Substitutions in a Minibinder Against a RimJ/RimL Family N-Acetyltransferase

The target was a protein N-acetyltransferase of the RimJ/RimL family from Enterobacteriaceae.

Target sequence: MIRLRPMSAAEFADFVAYFIPDYASEIAANYRLSLAEATEQARREIETSLPAAQKTPGHSLTTITLVDNGVTQIVGSLWYRADFIDKSAFIYDFFLRPAFRGKGLGSQAMQSLESSLSAAGIRQIKLRVAAENECARKVYEANGYQITGYNMNKLL

Starting binder sequence: MREREFKRPSEETLEEKGEVFANAFEALGQFDLDDPEDVAGYEAALALTLRFAAEFIEKYKEVSQ

The predicted pose of the binder on its target:
């Protein structure tokens, strides 16, 4: 059974340790930044968005758990924000640990989030996925997400 | 991933930098300083808040010249 729960401070530290290099790789590739520059920019993203870490108001920093026969495993994390005035949510990051990929657990986690957001009155979930991240795109499409546009650039 | 396109700190407007500072300052209230587990988190958040205030001040000087 997949469950979402708030991150602990220790789990937030693990999330940051994963997120920064992952996002840095993406922005370095797409904006021709050195790895050092991209790393500092990824760190700034966390710092400006989450100044109180997992406790930051308006942001949901969640741990994805799998509970089976009373045994709980941490399978990943999910960072999103819900806006109850606009009735929309935005997924900032969705991560499954490698050992738990390819088993339908991503779709189950997404369905769990969708159910809770819908029950709270959210009408729309939005996200961005990197163009080269076909694996994540397929998971989102299998869960009913549709592309609404493309952001494009040309580096001179 | 941000809701908006990636933007360097130098591309942020004065209003955006002010919002970053205000959000960080307001978030300090999420910590309970009587809880020992919150002390390190509060100190980190305070350091960020002070840095964002300095960035806002520097942007104000830049755009008011």
């Amino acid at each position: 059974m997949i469950r979402l729960r708030p991150m602990s401070a220790a789990e937030f530290a693990d999330f940051v340790a994963y997120f920064i290099p992952d996002y840095a790789s993406e922005i370095a590739a797409n904006y021709r930044l050195s790895l050092a520059e991209a790393t500092e920019q990824a760190r700034r993203e966390i710092e400006t968005s989450l100044p109180a870490a997992q406790k930051t108001p308006g942001h949901s920093l969640t741990t994805i758990t799998l509970v089976d026969n009373g045994v709980t495993q941490i399978v990943g994390s999910l960072w999103y924000r819900a806006d109850f005035i606009d009735k929309s949510a935005f997924i900032y990051d969705f991560f499954l640990r490698p050992a738990f990929r390819g088993k339908g657990l991503g779709s189950q986690a997404m369905q769990s989030l969708e159910s809770s957001l819908s029950a709270a009155g959210i009408r729309q979930i939005k996200l961005r996925v990197a163009a080269e991240n076909e694996c994540a795109r397929k998971v989102y499409e299998a869960n009913g997400y549709q592309i609404t546009g493309y952001n494009m650039n040309k580096l001179l | 991933m941000r809701e908006r396109e990636f933007k360097r700190p130098s591309e942020e407007t004065l209003e955006e930098k002010g919002e970053v500072f205000a959000n960080a300052f307001e978030a300090l209230g999420q910590f309970d300083l009587d809880d020992p587990e919150d002390v390190a988190g509060y100190e980190a958040a305070l350091a960020l808040t002070l840095r964002f205030a300095a960035e806002f001040i520097e942007k104000y000087k830049e755009v008011s010249q």

All structures and binding effects described here were predicted by computation, and none was measured.

The first design changed Q to F at position 30 of the starting binder, the initial parent, and was predicted to bind far more weakly. Q30, in the binder's first helix, had packed against target K55 and P57. The variant could not be placed reliably on the target, perhaps because a rigid aromatic ring was too bulky for this spot.

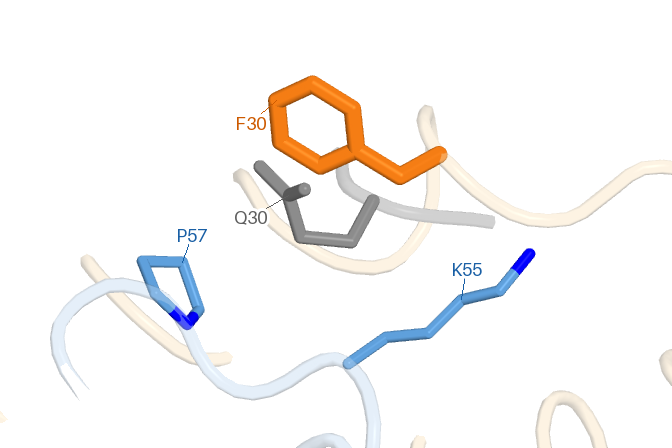
Q to F at position 30 beside target K55 and P57, with the old side chain gray, the new one orange and target residues blue. Dashes in these pictures mark polar contacts in a single prediction; the text goes by what most predictions agree on, which may be fewer bonds.

For predicted binding, P to D at position 9 together with A to Y at position 27 was strongly detrimental. The binder's loop residue P9 had rested on target Q41 and R44, while A27 in the first helix had grazed target P51, A52 and P57. No dependable complex emerged. Losing the proline's rigidity or crowding the alanine's site could each have been responsible.

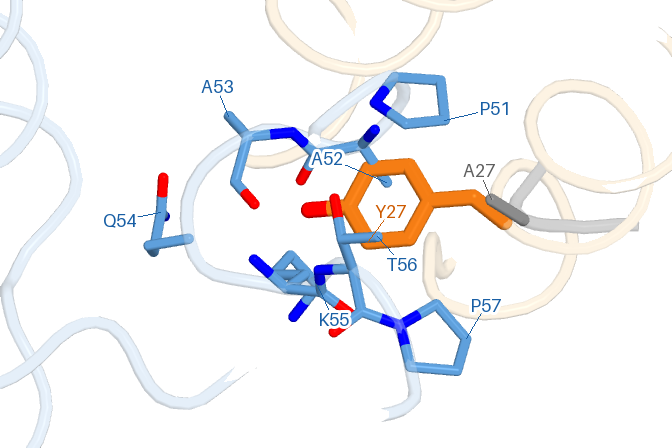
A to Y at position 27 near target P51, A52 and P57, with the variant overlaid on the parent's pose.

In the next design, A to V at position 27 and F to W at position 52 sharply reduced predicted binding. Binder V27 packed more fully against target P51, A52 and P57. In the second helix, W52 kept the phenylalanine's contacts with target E47 and T48 and also reached R44. Binder F31, however, lost its packing on target K55, so the larger side chains may have disturbed the fit nearby.

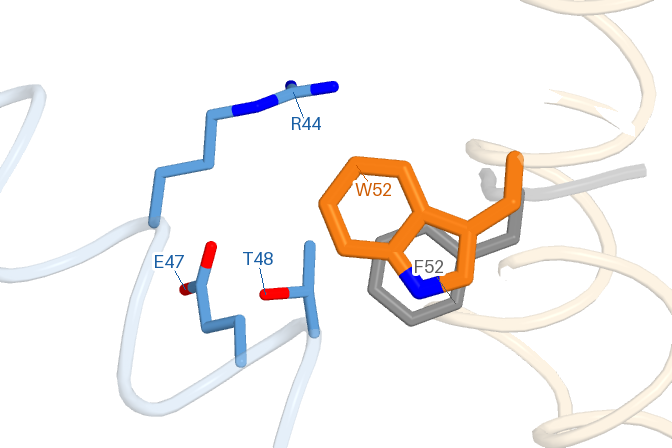
F to W at position 52 with target R44, E47 and T48.

Once Q to A at position 30 was introduced, the modelled binder became a tighter one. Alanine still packed against target K55 and P57, so the long polar side chain was unnecessary for that contact. Taken with the phenylalanine result, this suggested that the site suited a small residue that let the helix sit close. This design became the parent.

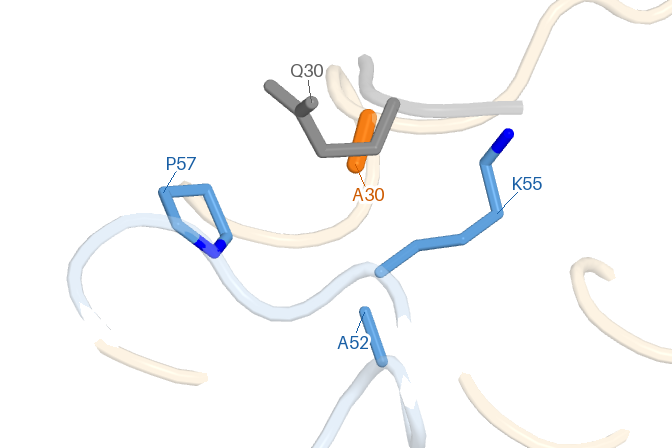
Q to A at position 30 with target A52, K55 and P57.

Combining R to M at position 4 with F to Y at position 6, both in the binder's N-terminal loop, was predicted to be about neutral. R4 had only brushed target R128, whereas M4 packed on target E45. Y6 kept the ring's contacts with target Y31 and Q41 but exchanged I27 for L33. Binder R2, R8 and P9 each lost an interaction, so gains and losses may have offset one another. The parent was retained.

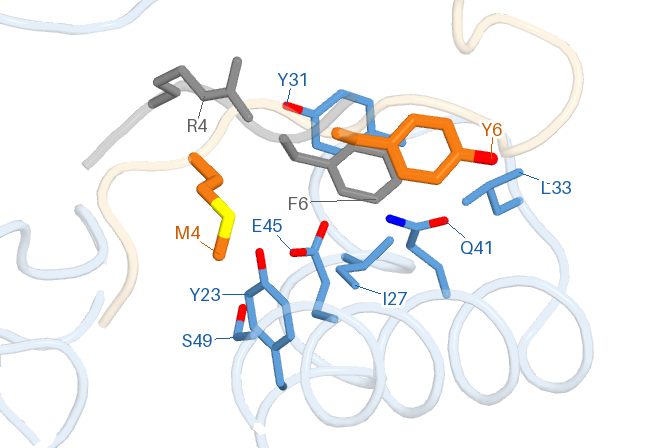
F to Y at position 6 and R to M at position 4, with target I27, Y31, L33, Q41 and E45.

In this binder, E to L at position 3 with F to Y at position 31 scarcely altered computed binding. Binder E3 had formed a salt bridge to target R81, packed on F90 and Y92, and hydrogen bonded to Y92, while leucine merely grazed target R128. In the loop between the helices, the new tyrosine kept packing on target A52 and K55 and added a hydrogen bond to the A52 backbone. Binder R2 and R8 also lost contacts. Either the E3 interactions mattered little or the tyrosine compensated, and neither substitution was kept.

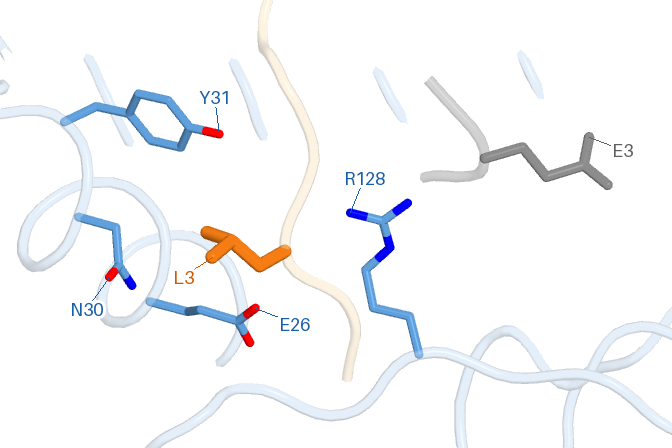
E to L at position 3 with target E26, N30, Y31 and R128, the parent overlaid on the new pose.

With E to L at position 12 and F to L at position 52, the binder was expected to be much weaker. The binder's loop residue E12 had formed a salt bridge with target R44, and F52 had covered target E47 and T48. The variant's placement was uncertain. Leucine offers neither a charge nor a broad ring, so either loss could have contributed.

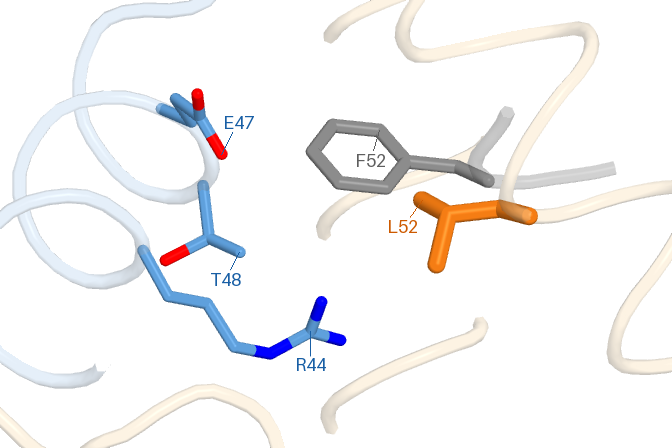
F to L at position 52 near target R44, E47 and T48, with the variant overlaid on the parent's pose.

As far as predicted binding went, R to N at position 2 with F to D at position 52 was highly detrimental, and no reliable pose was found. Binder R2 had packed on target E45 and formed a salt bridge with it, which neutral asparagine cannot do. Aspartate at position 52 would also have brought a negative charge close to target E47, a plausible source of repulsion.

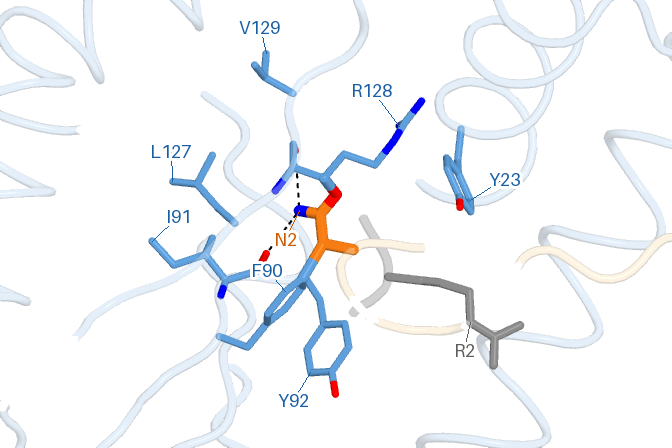
R to N at position 2 with target Y23, F90, Y92 and R128.

Changing A to K at position 27 and F to I at position 31 greatly reduced modelled binding and left the binder's position unresolved. Lysine put a long, charged side chain where alanine had just touched target P51, A52 and P57, not far from the positive target K55. Branched isoleucine may also have been a poor replacement for the flat ring that lay on target A52 and K55.

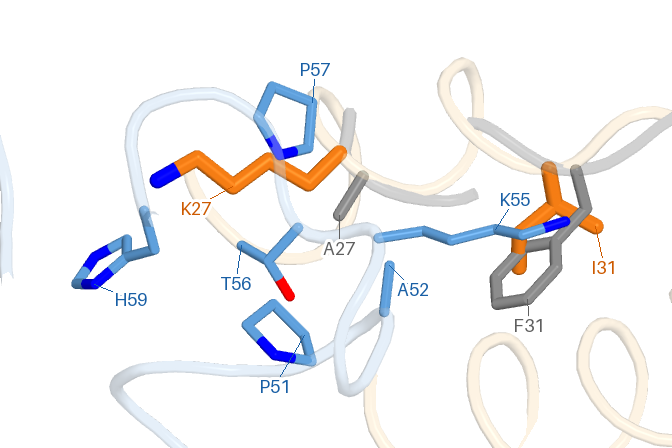
A to K at position 27 and F to I at position 31, with target P51, A52, K55 and P57.

Once A to G at position 27 was introduced alone, the binder was predicted to be neither appreciably tighter nor weaker. Glycine still grazed target A52 and P57, though no longer P51. Binder A30 lost its packing on target P57, and binder R8 its hydrogen bond to the target Y31 backbone. The methyl group at position 27 apparently contributed little, and the parent stayed in place.

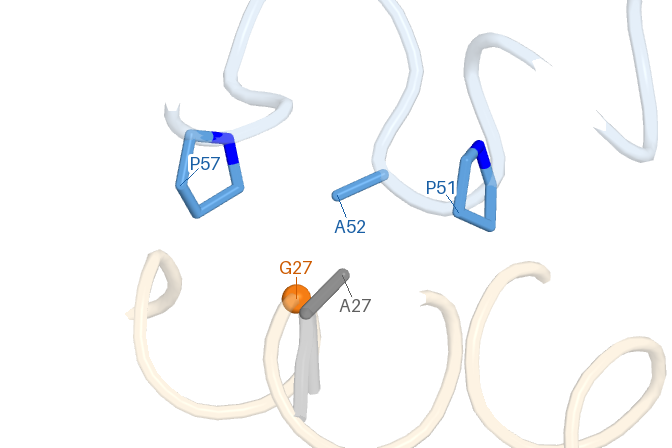
A to G at position 27 with target P51, A52 and P57.

For computed binding, E to Y at position 5 with A to P at position 27 was very unfavorable. Binder E5 had packed on target N151 from the N-terminal loop, and the variant gave no trustworthy complex. Proline lacks the backbone hydrogen that a helix needs and may have distorted the first helix, although an effect of the tyrosine could not be excluded.

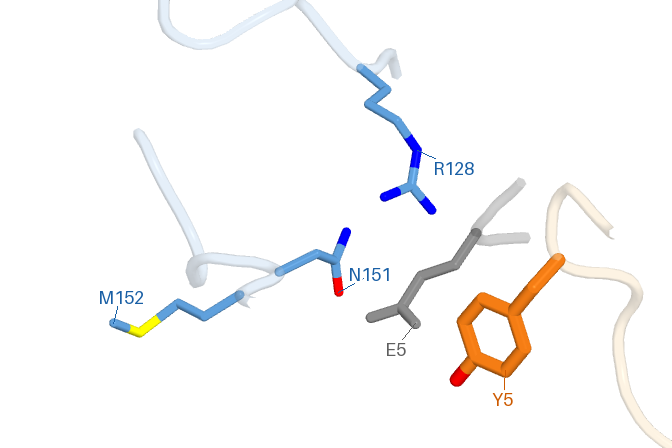
E to Y at position 5 near target R128, N151 and M152, with the variant overlaid on the parent's pose.

In the following design, E to D at position 16 and V to I at position 20 boosted predicted binding. Both lay in the binder's first helix. Position 16 made no lasting target contact before or after, while I20 packed on target T48 as valine had, perhaps filling the space better. The N-terminal loop also changed its contacts: binder R8 packed on target L33, and both R8 and the K7 backbone hydrogen bonded to target Q41. In exchange, R8 released the target Y31 backbone and P9 left target Q41. The gain could not be assigned to either substitution, and both passed into the new parent.

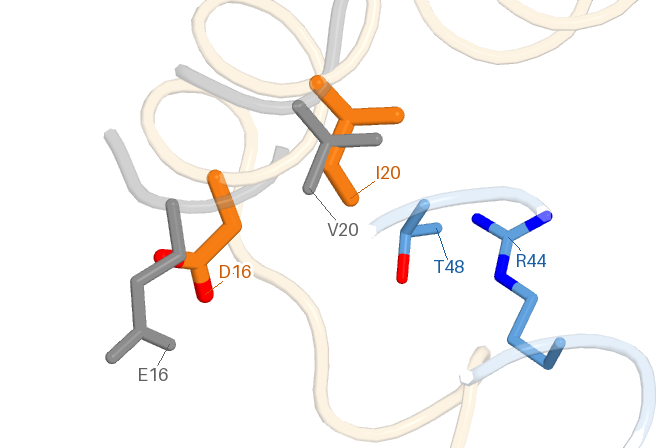
V to I at position 20 and E to D at position 16, with target R44 and T48.

With E to I at position 5, the modelled binder became neither noticeably tighter nor weaker. In this parent, E5 only skimmed target Y31 and N151. Isoleucine packed on N151, but binder M1 lost its packing on target Y23. Extra hydrophobic surface here seemed to offer no net benefit, and it was not carried forward.

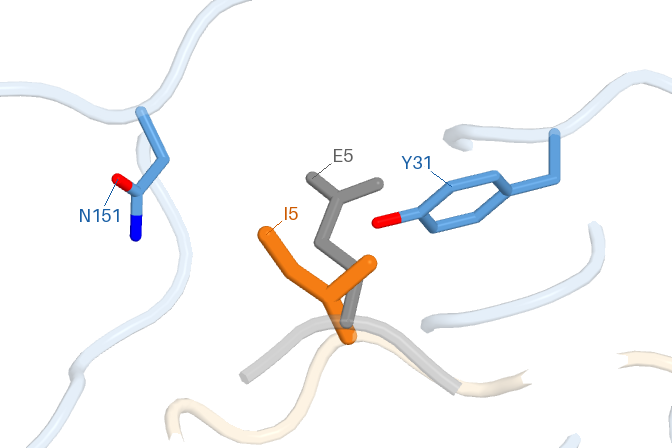
E to I at position 5 with target Y31 and N151.

As for predicted binding, E to Q at position 12 with L to E at position 48 was severely detrimental. Binder Q12 replaced the salt bridge to target R44 with a hydrogen bond. In the second helix, L48 had packed on target E47 and P51, whereas glutamate lost P51 and set its charge beside E47. Binder A27 gained packing on P51, and R8 lost its bond to target Q41. A weakened attraction and a new repulsion probably acted together.

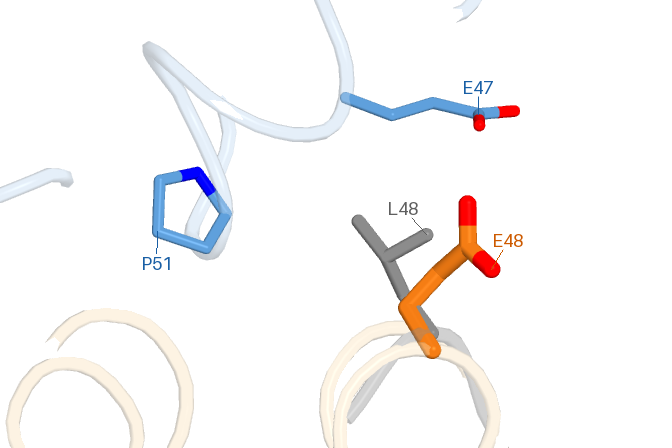
L to E at position 48 with target E47 and P51.

Pairing E to Q at position 12 with F to L at position 52 reduced computed binding. Binder Q12 again hydrogen bonded to target R44, with the same changes at binder A27 and R8. L52 only brushed target R44 and T48, where phenylalanine had packed on E47 and T48. The loss was milder than with glutamate at position 48, which suggested that the partner substitution mattered, but the cost of Q12 alone remained unknown.

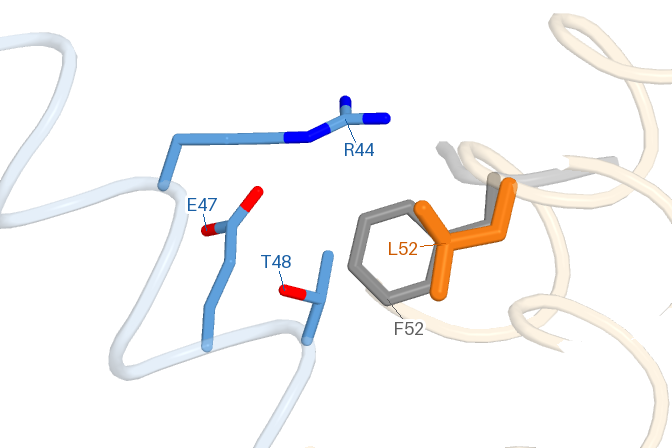
F to L at position 52 with target R44, E47 and T48.

Once F to Y at position 6 and L to N at position 48 were introduced, the binder was predicted to be far weaker. Binder Y6 held target Y31 and Q41 but lost I27, and N48 made no consistent target contact. Binder R8 also let go of target L33 and Q41, although A27 packed on target P51. Because Y6 had been tolerated in an earlier pairing, loss of the leucine's nonpolar packing was the likelier cause.

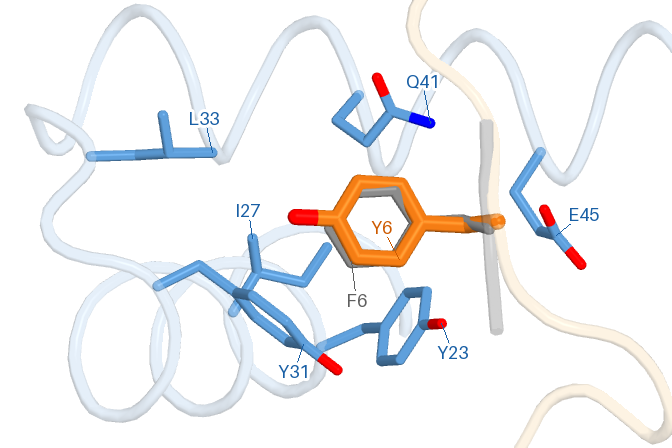
F to Y at position 6 with target I27, Y31, L33 and Q41.

For modelled binding, D to S at position 38 with R to V at position 51 was strongly detrimental. Both sat in the binder's second helix, where D38 had formed a salt bridge with target K55, and R51 with target E47. Serine just reached K55, and valine had no stable contact. Binder R8 lost target L33 and Q41, while E3 gained packing on target Y92. The lost charge pairs apparently outweighed any relief from removing R51 from beside the positive target R44.

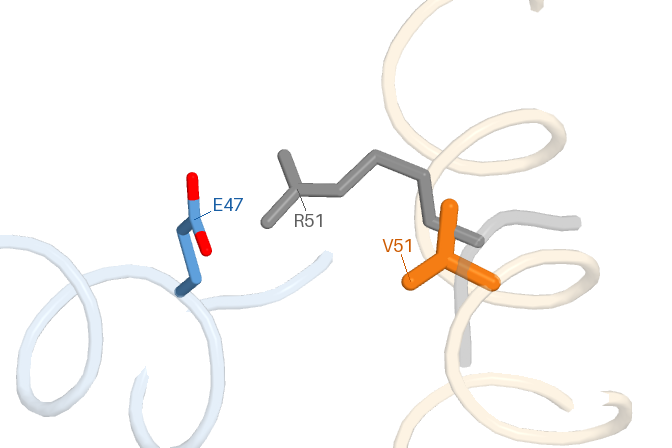
R to V at position 51 with target E47.

In this binder, F to L at position 6 with E to Y at position 12 greatly reduced predicted binding, and no convincing complex was obtained. Binder F6 had nestled against target I27, Y31 and Q41, a surface that leucine would probably cover less well. Tyrosine at position 12 could not supply the salt bridge to target R44. Their separate effects were not resolved.

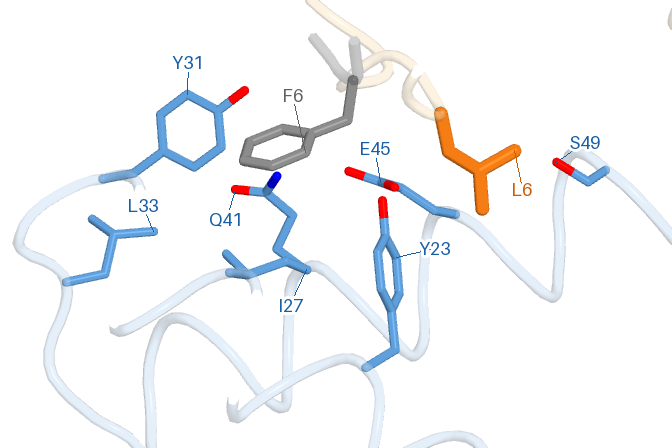
F to L at position 6 with target I27, Y31, L33 and Q41.

Once A to T at position 45 was introduced, predicted binding was essentially unchanged. Alanine, in the binder's second helix, had lightly touched target P51 and A52. Threonine packed on both and hydrogen bonded to the P51 backbone. Binder E3 gained packing on target Y92, while R8 lost its bond to target Q41. The added contacts brought no clear advantage, and the parent was kept.

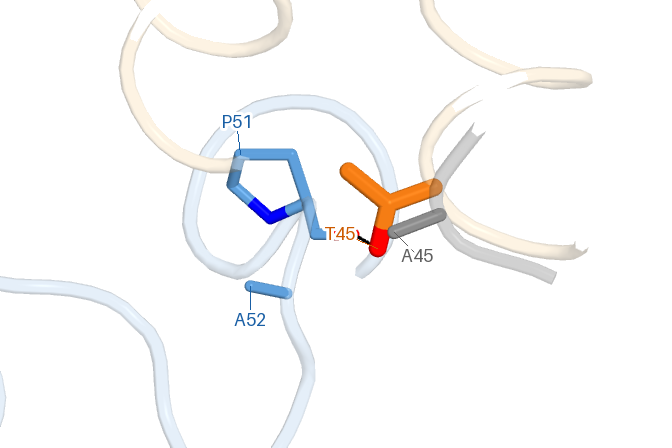
A to T at position 45 with target P51 and A52.

The best design therefore carried Q to A at position 30, E to D at position 16 and V to I at position 20. It had a confidently modelled interface and was predicted to bind far better than the starting binder.

Final binder sequence: MREREFKRPSEETLEDKGEIFANAFEALGAFDLDDPEDVAGYEAALALTLRFAAEFIEKYKEVSQ

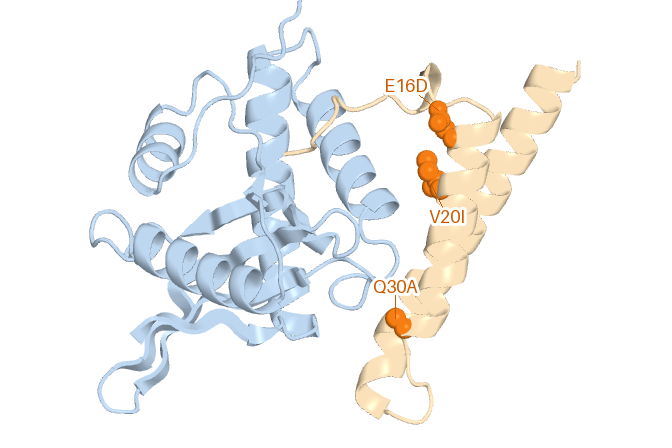
The final complex, with the target pale blue, the binder pale orange and the side chains that differ from the start as orange spheres.

The predictions favored a binder that covered target E47, T48, P51 and A52 with nonpolar side chains: I20, A24, F31, L48 and F52. Near target K55 and P57 they favored small residues, with alanine at binder position 30 and alanine or glycine at 27. In the N-terminal loop, an aromatic ring at position 6 suited the surface around target Y31 and Q41. Complementary charges completed the interface, pairing binder R2 with target E45, binder E12 and E55 with target R44, binder D38 with target K55, and binder R51 with target E47.

The predictions disfavored a bulky ring at binder position 30. They also disfavored designs with larger residues or proline at 27, polar residues at 48, replacements for F52, or loss of the charges at 2, 12, 38 and 51, although these were tested only in pairs and their individual costs remained uncertain. Added contacts at binder positions 5 and 45 were not enough to improve predicted binding.